Client: The target is the AbiEi antitoxin of a type IV toxin-antitoxin system from Streptomycetaceae: MAGLQAQHDETTARASELRDRIQDLTAALAETEARLADLATTAKVIAELAPAGGEDPDPPETNTVYQAIVNAFNQHSDQVFRARELHELLGMPTDEASVNITRSRLGRLTRQGFLTQPGRGRYQKRT

The starting design is a 64-residue minibinder: SREARIRELIARIRYSLNSIAFYERRLARVRGIDPEGETNAKLNIFESEDALEHFTRKLREALA

This is the structural model for those sequences.
């Protein structure tokens, strides 16, 4: 009976420790989400007013997946593509999860005026 | 570990926010002046916003 009580006490103490750790990480998440909102607002105000000294390093790359997609449509301006066909053209993975990400990007590019959608799931450079 | 994954997700969220701020400033400087620069800034903002949404969702999942 004494060994069972000691094991119960140890398990209870470990559960309490894990709860404390989860609470700390949850607080860190909440703080990060608040900073996300503040930083996004601040970045928009700074961008509208003038170049200001940013404290973080400049991003080193300007060749994004969005840029690669736009370049493909510019190179094939009369062609209509499905997302999987773009992946085949660009040598990107053709599993459904990867292709679904590109479907979302194509939708955004269409809403933003880079592409048109002549049919469901079919995209073309905007003329 | 779970803690290490959470810390990395927070770092990637912070990086995504800083990238958005950087390209918003560049967009303001080049808008109406440099069409290629304007397009590049917009596309980098799109990429960074997608990353932000992705890592924020992953962080919520890791904390659930």
């Amino acid at each position: 009976m004494a060994g069972l009580q000691a094991q119960h006490d140890e398990t209870t103490a470990r559960a309490s420790e894990l709860r404390d750790r989860i609470q700390d990480l949850t607080a860190a998440l909440a703080e990060t989400e608040a900073r996300l909102a503040d930083l996004a607002t601040t970045a928009k105000v700074i961008a509208e007013l003038a170049p200001a000294g940013g404290e973080d390093p400049d991003p080193p790359e300007t060749n994004t997946v969005y840029q690669a997609i736009v370049n493909a449509f510019n190179q094939h301006s009369d062609q209509v593509f499905r997302a999987r066909e773009l992946h085949e053209l660009l040598g990107m993975p053709t599993d459904e999860a990867s292709v679904n990400i590109t479907r979302s990007r194509l939708g955004r590019l269409t809403r933003q005026g880079f592409l048109t959608q002549p049919g469901r799931g079919r995209y073309q450079k905007r003329t | 570990s779970r803690e290490a994954r959470i810390r990395e997700l927070i770092a990637r969220i912070r990086y995504s926010l800083n990238s958005i701020a950087f390209y918003e400033r560049r967009l303001a400087r080049v808008r109406g002046i440099d069409p290629e620069g304007e397009t590049n800034a917009k596309l980098n903002i799109f990429e960074s916003e997608d990353a932000l949404e992705h890592f924020t969702r992953k962080l919520r999942e890791a904390l659930a």

Consultant: All structures and binding outcomes here are computed predictions, not measurements.

Client: In what direction, if any, would glutamate in place of the binder's Phe22 and aspartate in place of its Phe46 move predicted binding?

Consultant: Downward. Originally, Phe22 in helix 1 rests on the target's Asp58 and Pro59, and Phe46 in helix 2 on its Tyr66, Arg108, Gln112 and Phe114. This candidate has no reliable placement. Acids probably replace that aromatic packing poorly, though either substitution could be responsible.

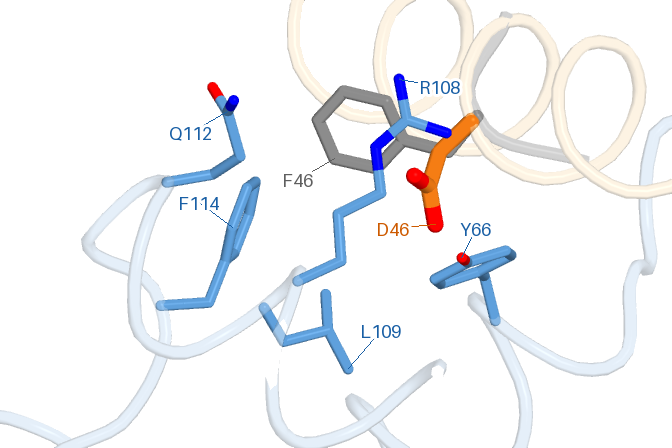
Aspartate (orange) in place of Phe46 (gray), overlaid on the earlier pose near target Tyr66, Arg108 and Phe114 (blue). Dashes in these pictures mark polar contacts in a single prediction; the text follows the consensus of the predictions, so the two can differ.

Client: Hypothetically, would histidine in place of Asn44 make this binder worse or better?

Consultant: Much worse, by prediction. Asn44, in helix 2, only grazes the target's Thr62 and Thr64. The larger ring may not fit this arrangement, but the modelled complex is too uncertain to show why.

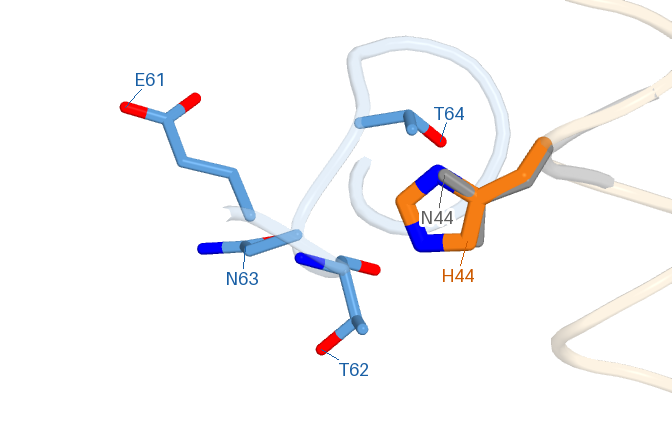
Histidine in place of Asn44, overlaid on the earlier pose near target Glu61, Thr62 and Thr64.

Client: Is complex formation favoured or disfavoured by glutamine in place of Glu3 with tryptophan in place of Glu47?

Consultant: Strongly disfavoured in the prediction, with no dependable pose. Glu3 in helix 1 makes no lasting contact, whereas Glu47 in helix 2 lies against the target's Thr64 and Tyr66. That makes the bulky tryptophan the likelier cause.

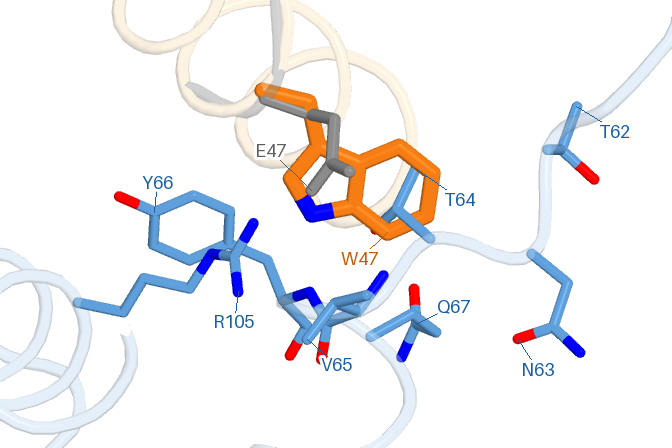
Tryptophan in place of Glu47, overlaid on the earlier pose near target Thr64, Val65 and Tyr66.

Client: Tell me if leucine in place of Phe22 compromises binding.

Consultant: Yes, predicted binding is compromised, and the binder's placement becomes uncertain. Leucine is still hydrophobic, so the packing against the target's Asp58 and Pro59 may depend on shape: a flat aromatic face often sits well against proline.

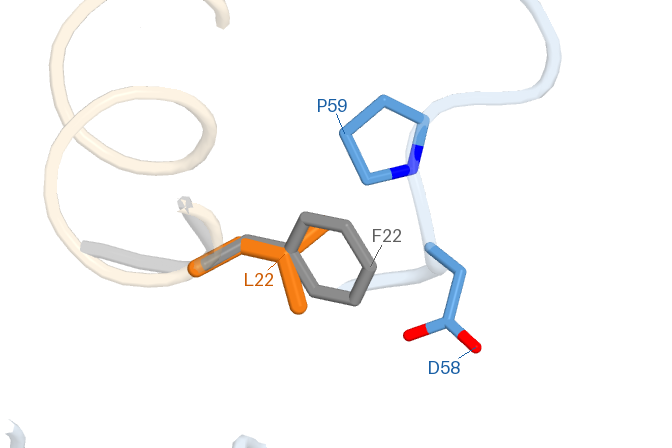
Leucine in place of Phe22, overlaid on the earlier pose near target Asp58 and Pro59.

Client: Which direction does the expected affinity move with glycine in place of Arg25?

Consultant: It stays about where it is. Neither residue makes a steady target contact from this helix 1 position. Glycine can destabilize a helix, but no clear cost appears here. The starting design remains the best design so far.

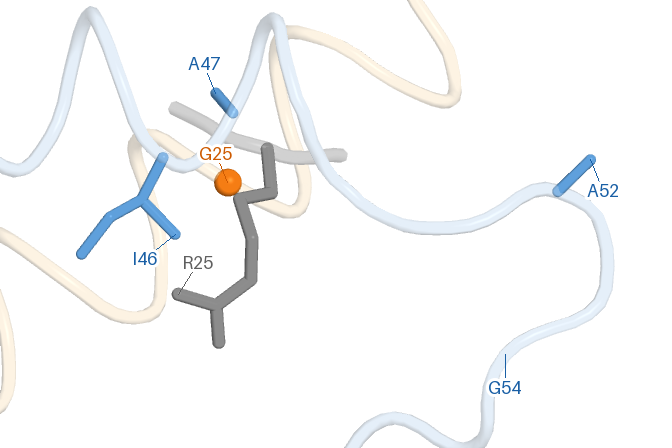
Glycine in place of Arg25, with target Ile46, Ala47, Ala52 and Gly54.

Client: In what direction, if any, would leucine in place of Glu47 and isoleucine in place of Leu52 move modelled binding?

Consultant: Downward, and no trustworthy pose emerges. Leu52 in helix 2 has no regular target partner, so suspicion falls on removing the polar carboxylate beside the target's Thr64 and Tyr66. The pairing leaves that unproven.

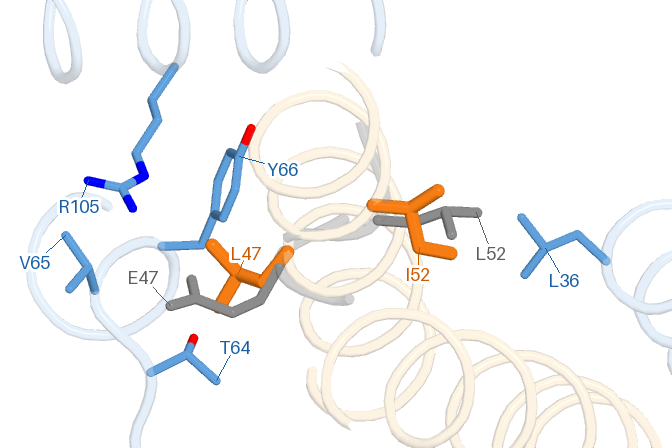
Leucine in place of Glu47 and isoleucine in place of Leu52, overlaid on the earlier pose with target Leu36, Thr64 and Tyr66.

Client: Would arginine in place of Glu3 and phenylalanine in place of Tyr23 make predicted binding worse or better?

Consultant: Better, and both carry forward. Tyr23 in helix 1 only brushes the target's Pro59, Glu61 and Thr62; Phe23 settles against Pro59. The binder shifts, and its Asn18 loses a hydrogen bond to target Asp56. Dropping the hydroxyl may help the ring pack. Position 3 still has no steady contact, but its charge reversal could contribute.

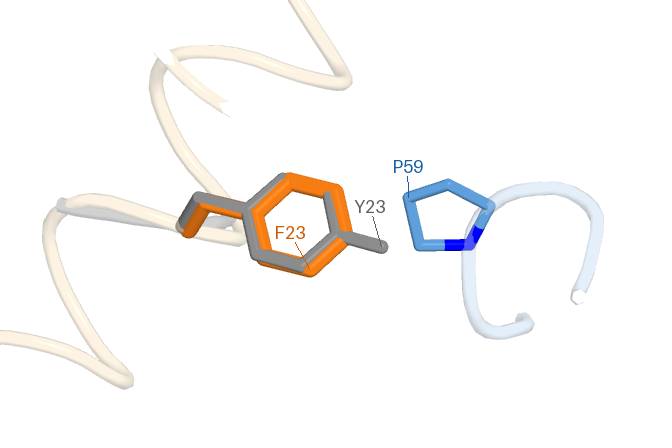
Phenylalanine in place of Tyr23 near target Pro59, with the old binder overlaid on the new pose.

Client: Is complex formation favoured or disfavoured by histidine in place of Asn40 with methionine in place of Phe46?

Consultant: Favoured, as computed, making this the best design so far. In helix 2, Asn40 skims target Gln67, and His40 skims Thr62 too. Met46 keeps the ring's current contacts with target Tyr66, Arg108, Leu109 and Gln112 and the backbone hydrogen bond to Arg108, but gives up Phe114. Meanwhile, binder Ile13 gains packing on target Thr42, and binder Arg14 hydrogen-bonds to the backbone of target Ala50. Flexible methionine may let both helices seat better, though neither substitution is isolated.

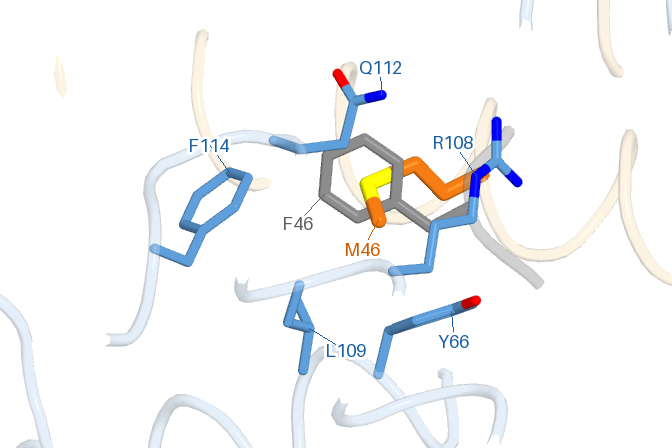
Methionine in place of Phe46, with target Tyr66, Arg108, Leu109, Gln112 and Phe114.

Client: Tell me if valine in place of Ile13 with glycine in place of Asn44 compromises binding.

Consultant: Yes, predicted binding suffers badly. Ile13 in helix 1 lies against the target's Thr42 and Ile46; the shorter valine loses both. Gly44 loses asparagine's light touch on target Thr62 and Thr64. The pose shifts, bringing binder Ser19 and Phe22 onto target Pro60 while binder Ile10, Arg14 and Asn18 lose contacts. Both reduced packing and a looser helix are plausible causes.

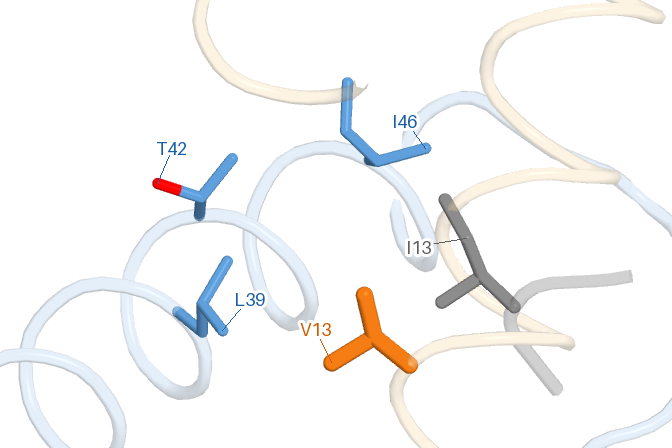
Valine in place of Ile13, with target Leu39, Thr42 and Ile46.

Client: Which direction does the computed affinity move with tryptophan in place of Met46 and alanine in place of Glu47?

Consultant: Sharply downward, leaving no credible pose. In the best design so far, Glu47 hydrogen-bonds to the target's Thr64 and the backbone of its Val65 and Tyr66, which alanine's side chain cannot do. Tryptophan may also crowd the site around target Arg108 and Leu109.

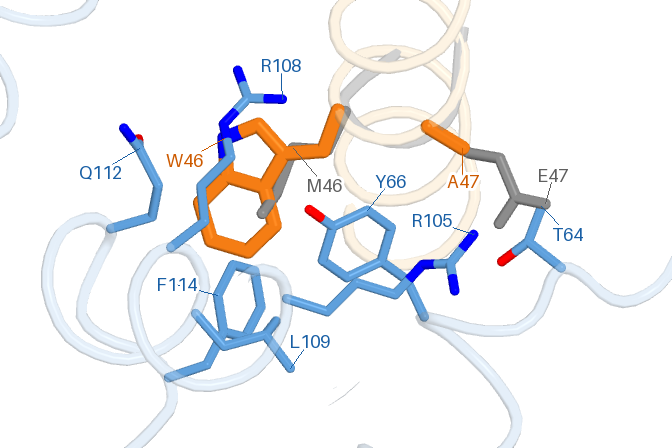
Tryptophan in place of Met46 and alanine in place of Glu47, overlaid on the earlier pose near target Thr64, Tyr66 and Arg108.

Client: In what direction, if any, would isoleucine in place of Met46 move predicted binding?

Consultant: Far downward. Isoleucine still meets the target's Tyr66, Arg108 and Gln112, but loses Leu109 and the backbone hydrogen bond to Arg108. Binder Ile10 also leaves target Leu49, and binder Arg14 loses its bond to target Ala50. Isoleucine is similar in size to methionine but branches near the backbone, so it probably lacks the reach that methionine and phenylalanine share.

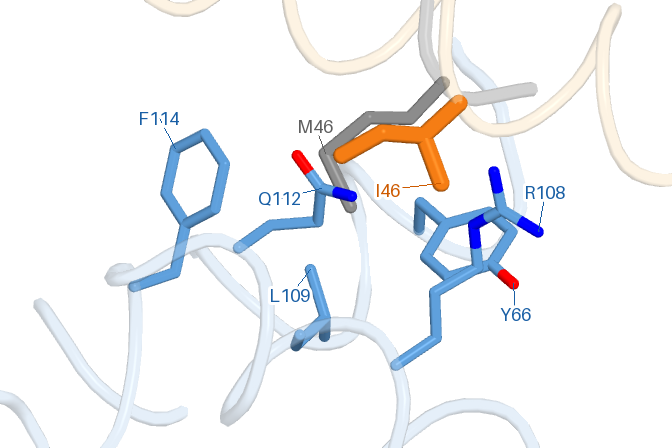
Isoleucine in place of Met46, with target Tyr66, Arg108, Leu109 and Gln112.

Client: Hypothetically, would threonine in place of Ile10 make this binder worse or better?

Consultant: Neither; predicted binding is about the same. Ile10 in helix 1 touches the target's Ile46, Leu49 and Ala50, while the smaller, polar threonine keeps only Ile46. The bond from binder Arg14 to target Ala50 also goes, suggesting these lost contacts matter little. Ile10 stays.

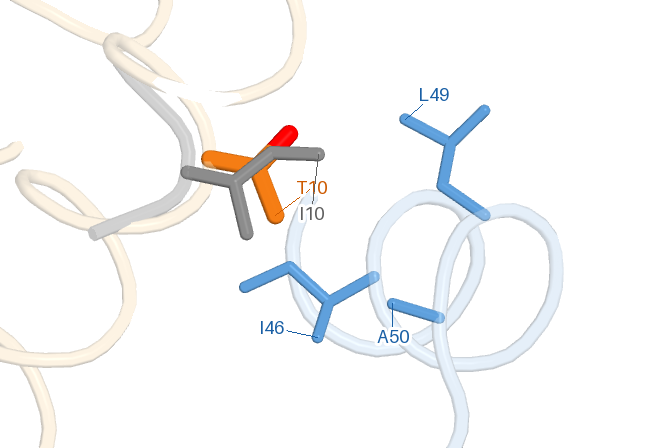
Threonine in place of Ile10, with target Ile46, Leu49 and Ala50.

Client: Is complex formation favoured or disfavoured by histidine in place of Asn44 in the best design so far?

Consultant: Favoured in this prediction, and it carries forward. Where asparagine hardly reaches the target, His44 packs against its Glu61 and Thr64 and hydrogen-bonds to its Thr62 backbone. Binder Phe23 also gains target Glu61, although binder Arg14 and Glu47 lose their bonds to target Ala50 and Thr64, respectively. The same substitution fares much worse in the starting design, so the intervening substitutions presumably position the ring to fit this loop.

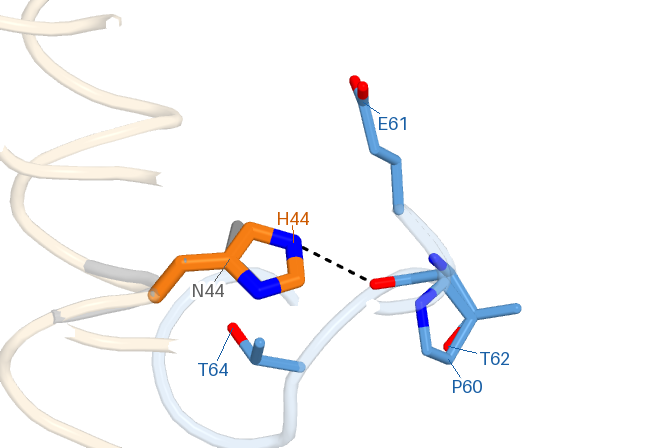
Histidine in place of Asn44, with target Pro60, Glu61, Thr62 and Thr64.

Client: Tell me if tyrosine in place of Phe23 with phenylalanine in place of Met46 compromises binding.

Consultant: Yes, modelled binding weakens. Tyr23 keeps target Pro59 and trades packing on Glu61 for a hydrogen bond to the Pro60 backbone. Phe46 retains methionine's contacts and, along with binder Thr39, gains target Phe114; binder Tyr15 gains target Pro59. However, binder Glu47 loses its bond to the backbone of target Tyr66. That loss may outweigh the gains, but the contacts don't settle it.

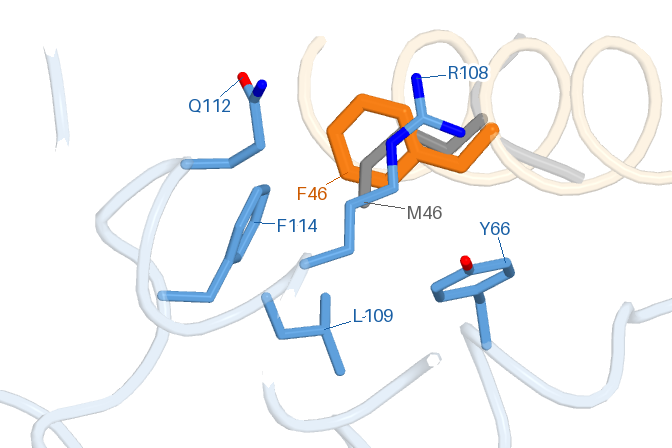
Phenylalanine in place of Met46, with target Tyr66, Arg108, Leu109 and Phe114.

Client: Which direction does the expected affinity move with lysine in place of Glu47 and aspartate in place of Leu63?

Consultant: Steeply downward, and the binder cannot be placed reliably. Lysine reverses the charge and cannot accept hydrogen bonds from the target's Val65 and Tyr66 backbone. Aspartate puts a charge where Leu63, at the end of helix 2, rests on target Leu49. Either could hurt.

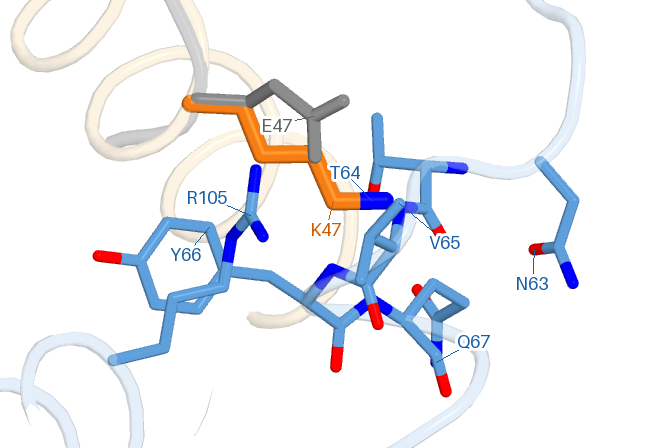
Lysine in place of Glu47, overlaid on the earlier pose near target Thr64, Val65, Tyr66 and Arg105.

Client: In what direction, if any, would isoleucine in place of Glu47 move predicted binding?

Consultant: Far downward, with no convincing pose. This candidate isolates position 47. Glutamate packs against target Thr64 and Tyr66 and probably anchors the binder by accepting hydrogen bonds from the backbone amides of Val65 and Tyr66, something a hydrocarbon side chain cannot do.

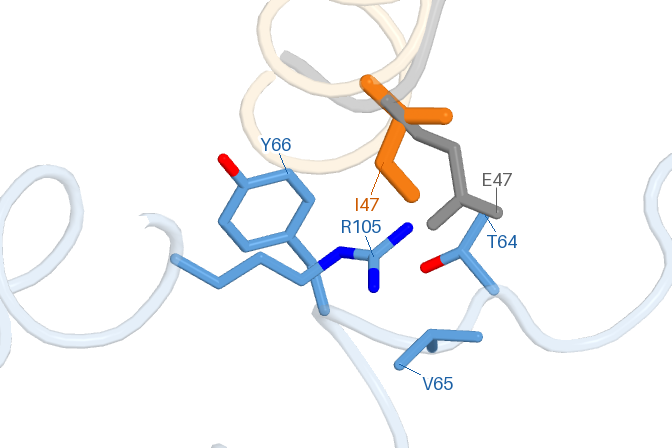
Isoleucine in place of Glu47, overlaid on the earlier pose near target Thr64, Val65 and Tyr66.

Client: Which design is best overall?

Consultant: The one carrying Arg3, Phe23, His40, His44 and Met46: SRRARIRELIARIRYSLNSIAFFERRLARVRGIDPEGETHAKLHIMESEDALEHFTRKLREALA

It is predicted to bind far better than the starting design, and its interface is modelled with confidence.

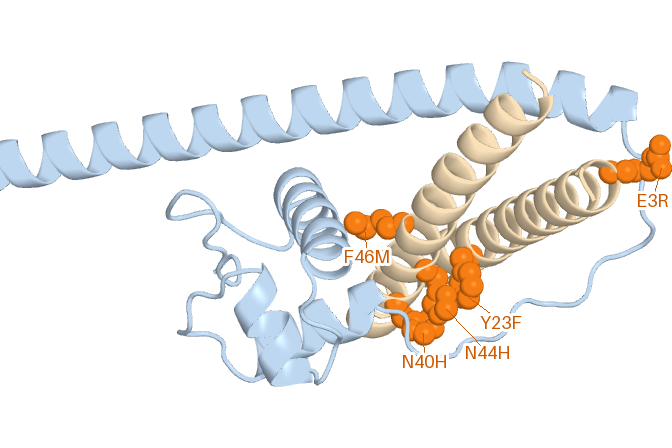
The final complex, with the target pale blue, the binder pale orange and side chains that differ from the start as orange spheres.

Client: What does this target want from a binder?

Consultant: On binder helix 2, the predictions favour glutamate at 47 against the target's Val65 and Tyr66 backbone, and long, unbranched methionine at 46 reaching its Leu109. Histidine at 44 suits the target loop around Thr62, given the other retained substitutions. Binder Leu43 packs on target Tyr66, Val70 and Phe114, and binder Glu49, Asp50 and Glu53 form a salt-bridge network with target Arg35 and Arg108, though no candidate tests these positions.

On helix 1, they favour phenylalanines at 22 and 23 against target Pro59, and probably isoleucine at 13 against target Thr42 and Ile46; the evidence for 13 and 23 comes from paired substitutions. Position 10 tolerates threonine, and 25 glycine.

They argue against replacing Glu47, removing the ring at 22 or putting isoleucine at 46 and, less certainly, against aspartate or tryptophan at 46 and glycine at 44.